Antibody Fv substitutions against [ribosomal protein bS18]-alanine N-acetyltransferase

The binder covers a broad surface of [ribosomal protein bS18]-alanine N-acetyltransferase from Pseudomonadota, made of strands, helices and loops that carry many tyrosines, arginines and acidic residues.

Target sequence: MSIEVRSALPGDLAALVAIENAAFSGDKLSERSLRRLSSAETAIVGVAEERGKVLGYALALTRRTSGVARLYSIAVAPEETGKGVAALLLHYVENAACGRGFHTMRLEVRSDNKPAIRLYEKMGYRSFAQYENYYHDGMNALRYQKSLCAR

Starting Fv: VH: QVQLVQSGAEVKKPGSSVKVSCKASGYTFTNYYISWVRQAPGQGLEYLGIIYPKTGKTNYNEKFKGRVTITADKSTSTAYMELSSLRSEDTAVYYCARAYVPDGLRSYGLHVWGQGTMVTVSS VL: DVVMTQSPLSLPVTLGQPASISCRSSQSVDIYDINTSLYWFQQRPGQSPRRLIYKIFFLTSGVPDRFSGSGSGTDFTLKISRVEAEDVGVYYCMQSLPRTYTFGQGTKLEIK

A model of the two together, with the target as the first chain:
Amino acid sequence: MSIEVRSALPGDLAALVAIENAAFSGDKLSERSLRRLSSAETAIVGVAEERGKVLGYALALTRRTSGVARLYSIAVAPEETGKGVAALLLHYVENAACGRGFHTMRLEVRSDNKPAIRLYEKMGYRSFAQYENYYHDGMNALRYQKSLCAR
Amino acid sequence: QVQLVQSGAEVKKPGSSVKVSCKASGYTFTNYYISWVRQAPGQGLEYLGIIYPKTGKTNYNEKFKGRVTITADKSTSTAYMELSSLRSEDTAVYYCARAYVPDGLRSYGLHVWGQGTMVTVSS
Amino acid sequence: DVVMTQSPLSLPVTLGQPASISCRSSQSVDIYDINTSLYWFQQRPGQSPRRLIYKIFFLTSGVPDRFSGSGSGTDFTLKISRVEAEDVGVYYCMQSLPRTYTFGQGTKLEIK
């Protein structure tokens, strides 16, 4: 069986909450926030699953006044890391954003987060700017973007 | 369970210093910022500064720069805030609060708060 | 310096009725950029502050559904759809910036 990536459904909510609880990388999105985002026209929520098990999700934010979609988070269940799930989720939200008429996906990343930087560059993102001393600890935020809808 | 427990109330004279402790439990201490916020009686909240325990890096509210020192002891999972040259206007409840160290777009701050430490500055 | 201005500063409300608190920032907040972070806190009498909302409309885990956040640009709103007795306290908006947190002056919610 292969990993399938699709839009989030109401039935995924419990799995999304479980992934948030397991990630431990920061404060988790609440059940209410996840429910709201899964049905919001200003959000794209993609889910990766295998044999009925949700492996991870990605969230991008959009707005009608901009052609730029914003990658908000990618979360993968800790036991499912190393399977290329993050890349599949990123592809999904890029394609969904393109289908909704967004021409650019944009994100920021800590300059010391080398694994994430390697993923984004491998996925065709290019750095275009940085915010110096952006985070409270003095770390820079690198700014990346990718043109969507390339043929 | 994630918890921040602060040291007890202090009574200090003008011109002295106070050092408040904030002991963290239930999580990996070095993975989160610890920030300090105070509240004078009947007043609002005022940010003092923040520390990243992993690196020891700090950032202070400019109003308090030169008087406030924030430190962390990784071996005891405890953060400290020291305020020097105390004045009566420094009478306040001092809180520590945990903030997520953002990576990418996920930025969540000040979720877990300590119980507060009353510092009274009087002659 | 960023200034956060709340309105009203005192808000008496009848139990079961809605409540609305406004927050205006002197610096534009954009929830679709990394530097956009607008928060709402609740401080019940005698307690530490409690985070209700982050990034304008994301509810903190464990916060009741009757709370919601909205707004854009410089104008933001916290709403309580049906005020309960436990909602008494002071509510603060806060803007997170690269080098600081800036709080509004607070809104005291009381039951009539």

Binder residues carry the prefix H: (heavy chain) or L: (light chain), and unprefixed residues belong to the target. Numbering runs sequentially along each chain, not by an antibody scheme. All structures and effects on binding are computed, not measured.

The first mutant is L:P98N, which replaces a CDR-L3 proline resting against Y134. It is level with the start by the score and is not kept. The asparagine finds no steady partner, but neighboring L:R99 now contacts Y134, Y135 and H136, which may offset the loss.

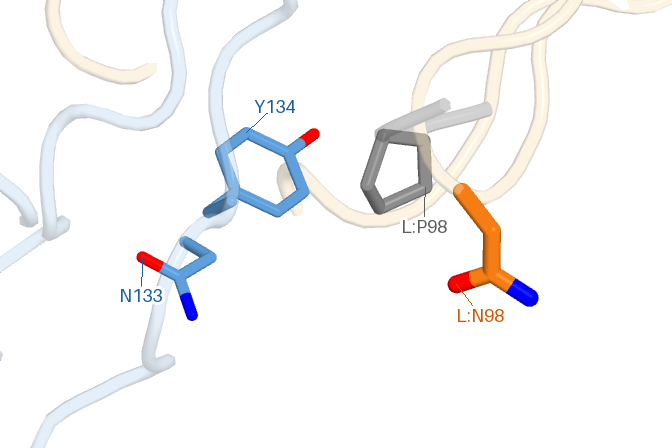
L:P98N is shown near N133 and Y134, with the old side chain gray, the new one orange and target residues blue. In every panel, a dashed line is a polar contact in that particular model; the text counts only contacts that most of the models share.

In the same loop, L:T100D replaces a threonine that only grazes H136. The score hardly moves, so the starting design stays. The aspartate hydrogen-bonds to H136 through its backbone, suggesting that the added charge has little to do here.

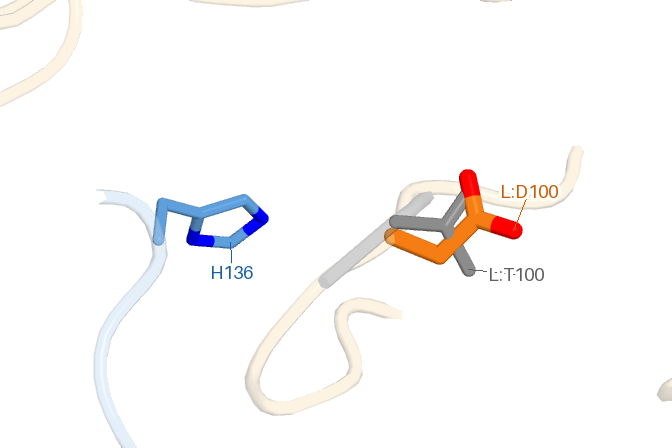
L:T100D is shown beside H136.

L:L59Q changes a CDR-L2 leucine that lies against R32 and makes backbone hydrogen bonds to S30 and S33. This mutant is superior by the score and becomes the best design so far. Glutamine retains only the S30 bond, while new hydrogen bonds link H:H111 to G26 and L:D65 to R32. A polar side chain may suit these polar surroundings better, though its own contacts do not explain the gain.

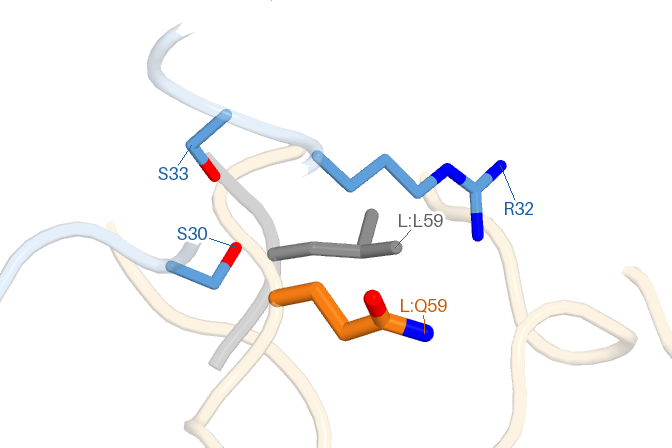
L:L59Q is shown with S30, R32 and S33.

L:Y32F removes the hydroxyl from a CDR-L1 tyrosine that contacts L61, T62, R63 and R70 and hydrogen-bonds to the T62 backbone. The result ties with the best design so far and is set aside. Phenylalanine still lies along L61, T62 and R63 and keeps a backbone bond to R70, so the hydroxyl appears dispensable.

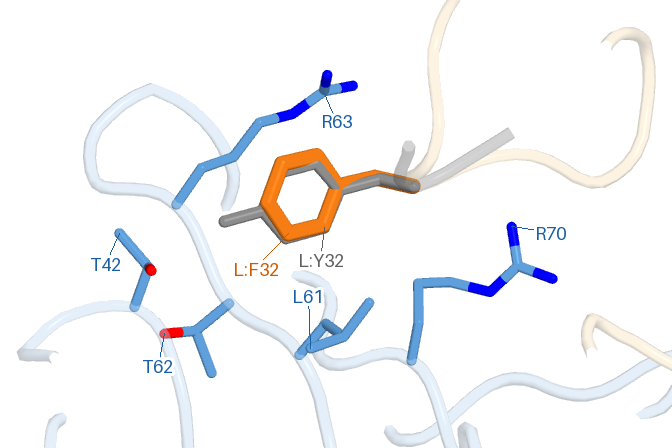
L:Y32F is shown with T42, L61, T62, R63 and R70.

Next door, L:I31L alters an isoleucine that just brushes L61. By the score nothing much changes, and isoleucine stays. Leucine settles against L61 while L:D65 loses its backbone bond to R32, possibly an even trade.

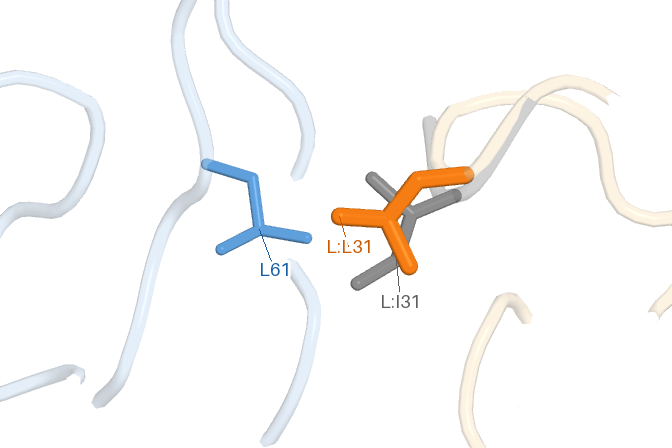
L:I31L is shown next to L61.

H:G104K puts lysine in place of a CDR-H3 glycine whose backbone hydrogen-bonds to Y135. The mutant is far inferior by the score and is dropped. Lysine makes no lasting target contact, and adjacent H:D103 loses its hold on V109 and R110. The loop probably needs the small size or backbone freedom of glycine.

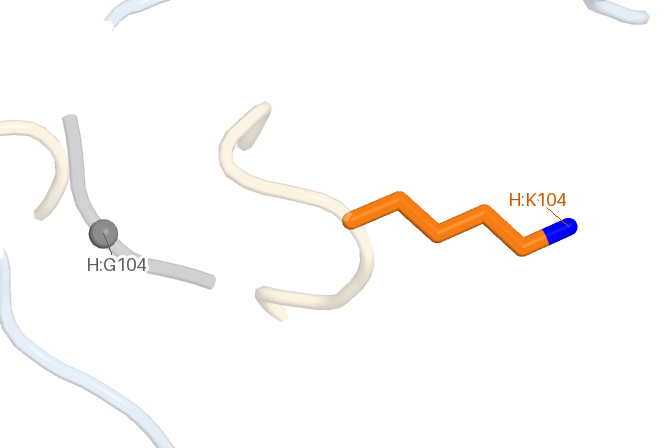
H:G104K is shown with the old binder laid onto the new pose and no target residue near enough to draw.

H:Y33N+L:P98L changes two residues at one target loop. The CDR-H1 tyrosine rests on H136 and D137 and hydrogen-bonds to D137, while the proline touches Y134 and bonds to H136 through its backbone. By the score the pair is far inferior, and neither substitution is kept. The complex cannot be modelled with confidence, so the new contacts are unknown. Losing the tyrosine is a plausible cause, since position L:98 tolerates asparagine, but leucine there may also contribute.

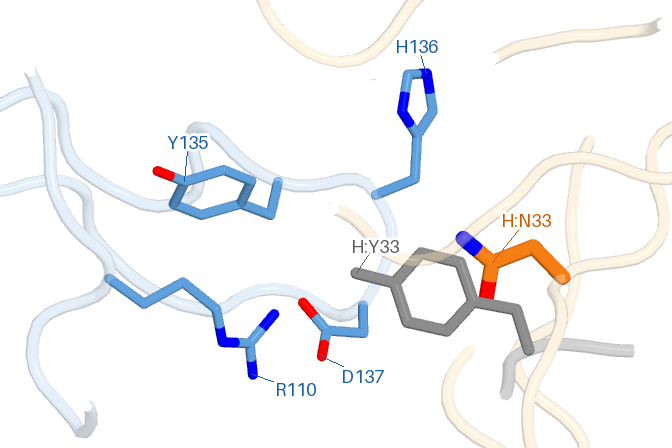
H:Y33N is shown with R110, Y135, H136 and D137.

H:Y108N+L:Y32F revisits the CDR-L1 tyrosine beside L61, T62, R63 and R70, and also replaces a CDR-H3 tyrosine that touches D27 and hydrogen-bonds to Y72. The combination is superior by the score, and both substitutions carry forward. H:N108 hydrogen-bonds to H136. L:F32 keeps its backbone bond to R70, but its ring now sits among E108, Y131, Y134 and R143, and L:I31 joins it at the two tyrosines. Because L:Y32F alone makes no difference, the gain seems to need H:Y108N, either by itself or by letting CDR-L1 repack.

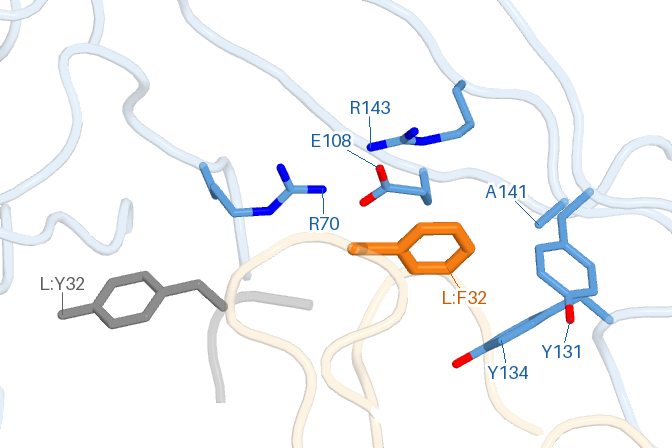
L:Y32F is shown with R70, E108, Y131, Y134, A141 and R143, with the old binder laid onto the new pose.

L:Y54I replaces a framework tyrosine that leans on D27 and hydrogen-bonds to the K28 backbone. Superior by the score, this mutant takes over as the best design so far. Isoleucine keeps only the D27 contact, but CDR-H3 gains partners: H:Y100 reaches K28, and H:D103 and H:S107 form backbone-to-backbone bonds with S25 and D27, respectively. The smaller side chain may let this target loop fit more closely against CDR-H3.

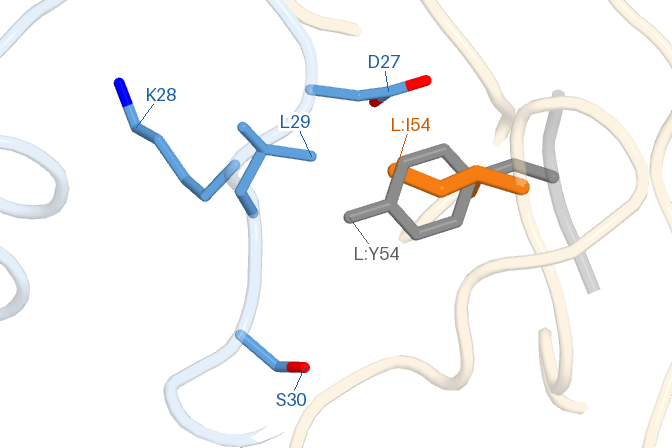
L:Y54I is shown with D27, K28, L29 and S30.

H:G104I returns to the glycine that bonds to Y135, this time with a branched hydrophobic residue. The score rates it far inferior, and glycine stays. Isoleucine does touch L71, but the H:Y100 contact with K28 and the H:D103 bond to S25 disappear. As with lysine, a bulky side chain here likely distorts the loop, whatever its chemistry.

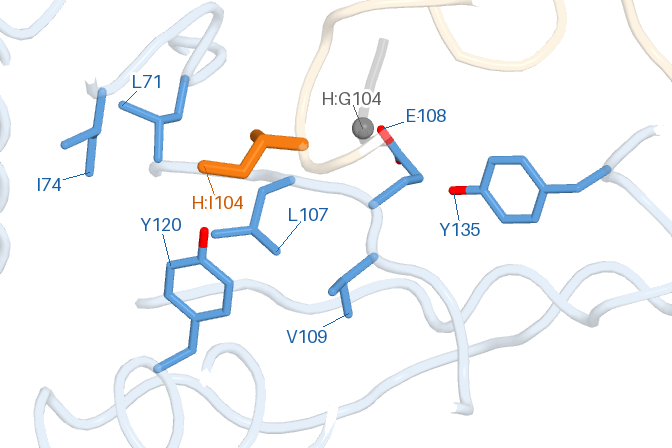
H:G104I is shown among target residues including L71, E108, V109 and Y135.

H:D103L+H:L105S changes both neighbors of that glycine. The aspartate hydrogen-bonds to S25, R110 and N113, and the leucine lies against R70 and Y72. This mutant is far inferior by the score and is discarded. H:L103 merely skims N113, as H:S105 does R70 and E108. Leucine cannot make the side-chain hydrogen bonds of aspartate, and serine offers little packing surface, so either or both could be responsible.

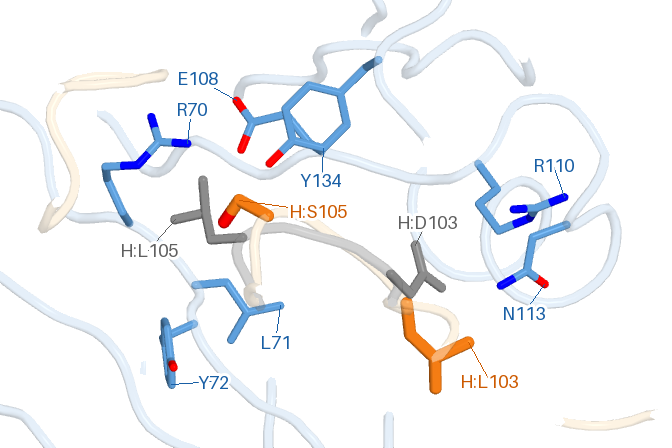
H:D103L+H:L105S is shown with target residues including R70, Y72, E108, R110 and N113.

H:Y100Q exchanges the CDR-H3 tyrosine that covers G26, D27 and K28 for glutamine. It proves inferior by the score, so tyrosine remains. Glutamine touches G26 and hydrogen-bonds to the backbones of G26 and D27, yet the bonds from H:D103 to S25 and between the H:S107 and D27 backbones are lost. The broad ring may hold the two loops together better than a flexible amide does.

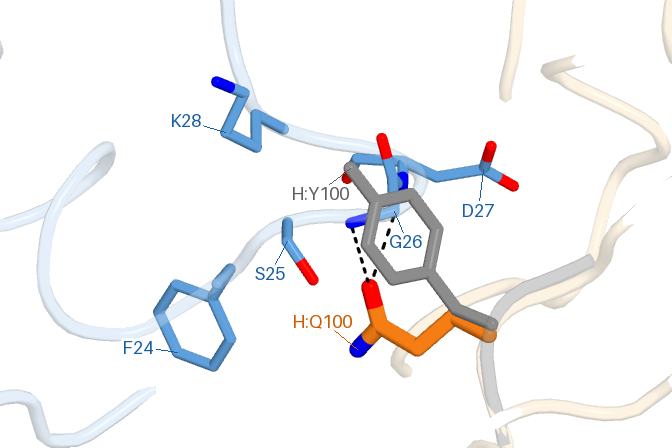
H:Y100Q is shown with F24, S25, G26, D27 and K28.

H:V101S+L:I34Q makes two aliphatic residues polar. The valine has only glancing contact with F24, S25, G26 and R110, while the isoleucine rests on R63 and R70. By the score the mutant is inferior, and it is not adopted. Serine has no stable partner, whereas glutamine adds L61, T62 and a hydrogen bond to the V68 backbone. The binder shifts, however, and H:Y100 leaves G26, D27 and K28. That loss may outweigh the new contacts, though it cannot be assigned to either substitution.

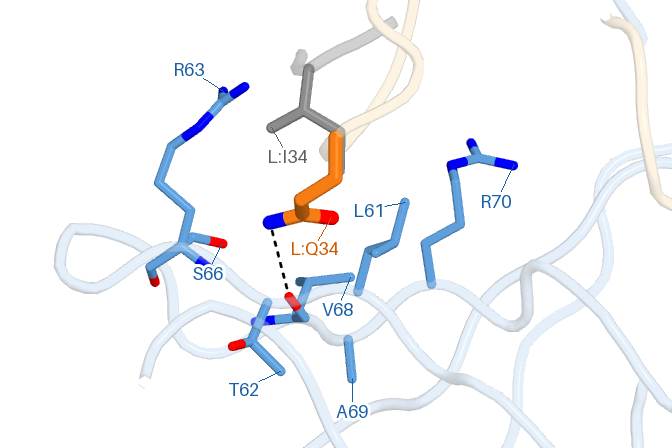
L:I34Q is shown with target residues including L61, T62, R63, V68 and R70.

H:D103Q+L:Q59Y replaces the aspartate bonded to S25, R110 and N113, along with the glutamine that contacts S30 and R32. The pair is inferior by the score and is left out. H:Q103 still bonds to R110 and N113 but not to S25, and L:Y59 adds hydrogen bonds to S33 and R36. Elsewhere, H:Y100 loses K28, and H:R106 loses G26 and Y57. A less well seated CDR-H3 may be the cause, but the two substitutions are not tested separately.

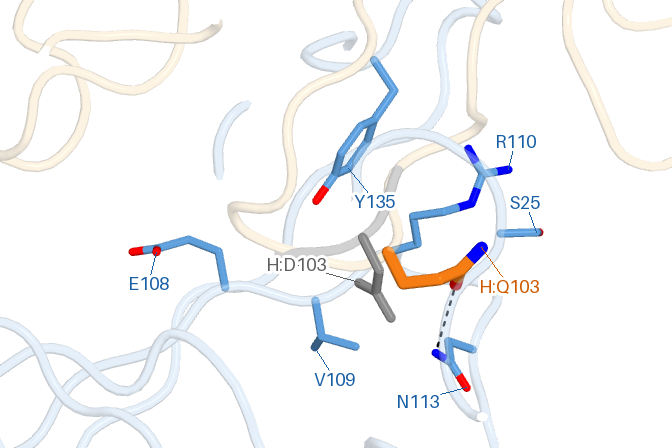
H:D103Q is shown with S25, E108, V109, R110, N113 and Y135.

The overall best design is H:Y108N+L:Y32F+L:Y54I+L:L59Q. It is far superior to the start by the score, and its interface is predicted with confidence.

Final Fv: VH: QVQLVQSGAEVKKPGSSVKVSCKASGYTFTNYYISWVRQAPGQGLEYLGIIYPKTGKTNYNEKFKGRVTITADKSTSTAYMELSSLRSEDTAVYYCARAYVPDGLRSNGLHVWGQGTMVTVSS VL: DVVMTQSPLSLPVTLGQPASISCRSSQSVDIFDINTSLYWFQQRPGQSPRRLIIKIFFQTSGVPDRFSGSGSGTDFTLKISRVEAEDVGVYYCMQSLPRTYTFGQGTKLEIK

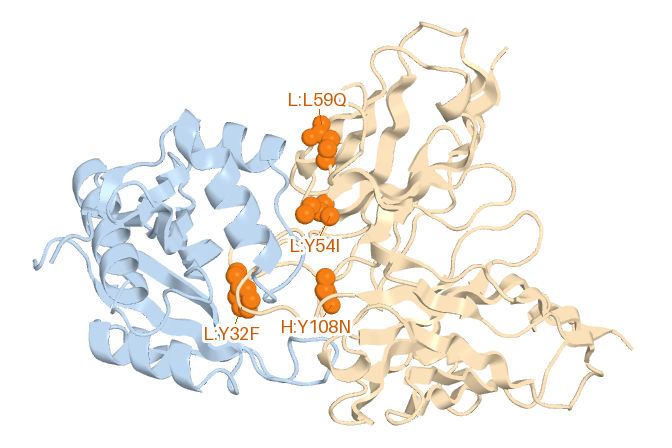
The final complex is shown with the target pale blue, the binder pale orange and side chains that differ from the start as orange spheres.

The predictions favor a binder whose CDR-H3 fits closely against the target loop from S25 to K28 while also reaching R110 and Y135. That fit is best served by an aromatic ring at H:100 and glycine at H:104. Aspartate at H:103 for N113 and R110, leucine at H:105 for R70 and Y72, and tyrosine at H:33 for H136 and D137 also look worth keeping, though the evidence comes from double mutants. The modelled salt bridges from H:R106 to E20, L:R51 to D27 and L:D65 to R32 are not tested by substitution.

Around this core, the predictions prefer a smaller aliphatic side chain at L:54, glutamine at L:59, and asparagine at H:108 together with phenylalanine at L:32, whose ring meets Y131 and Y134. They disfavor bulky side chains at H:104 and substitutions that gain local contacts while loosening the fit of CDR-H3.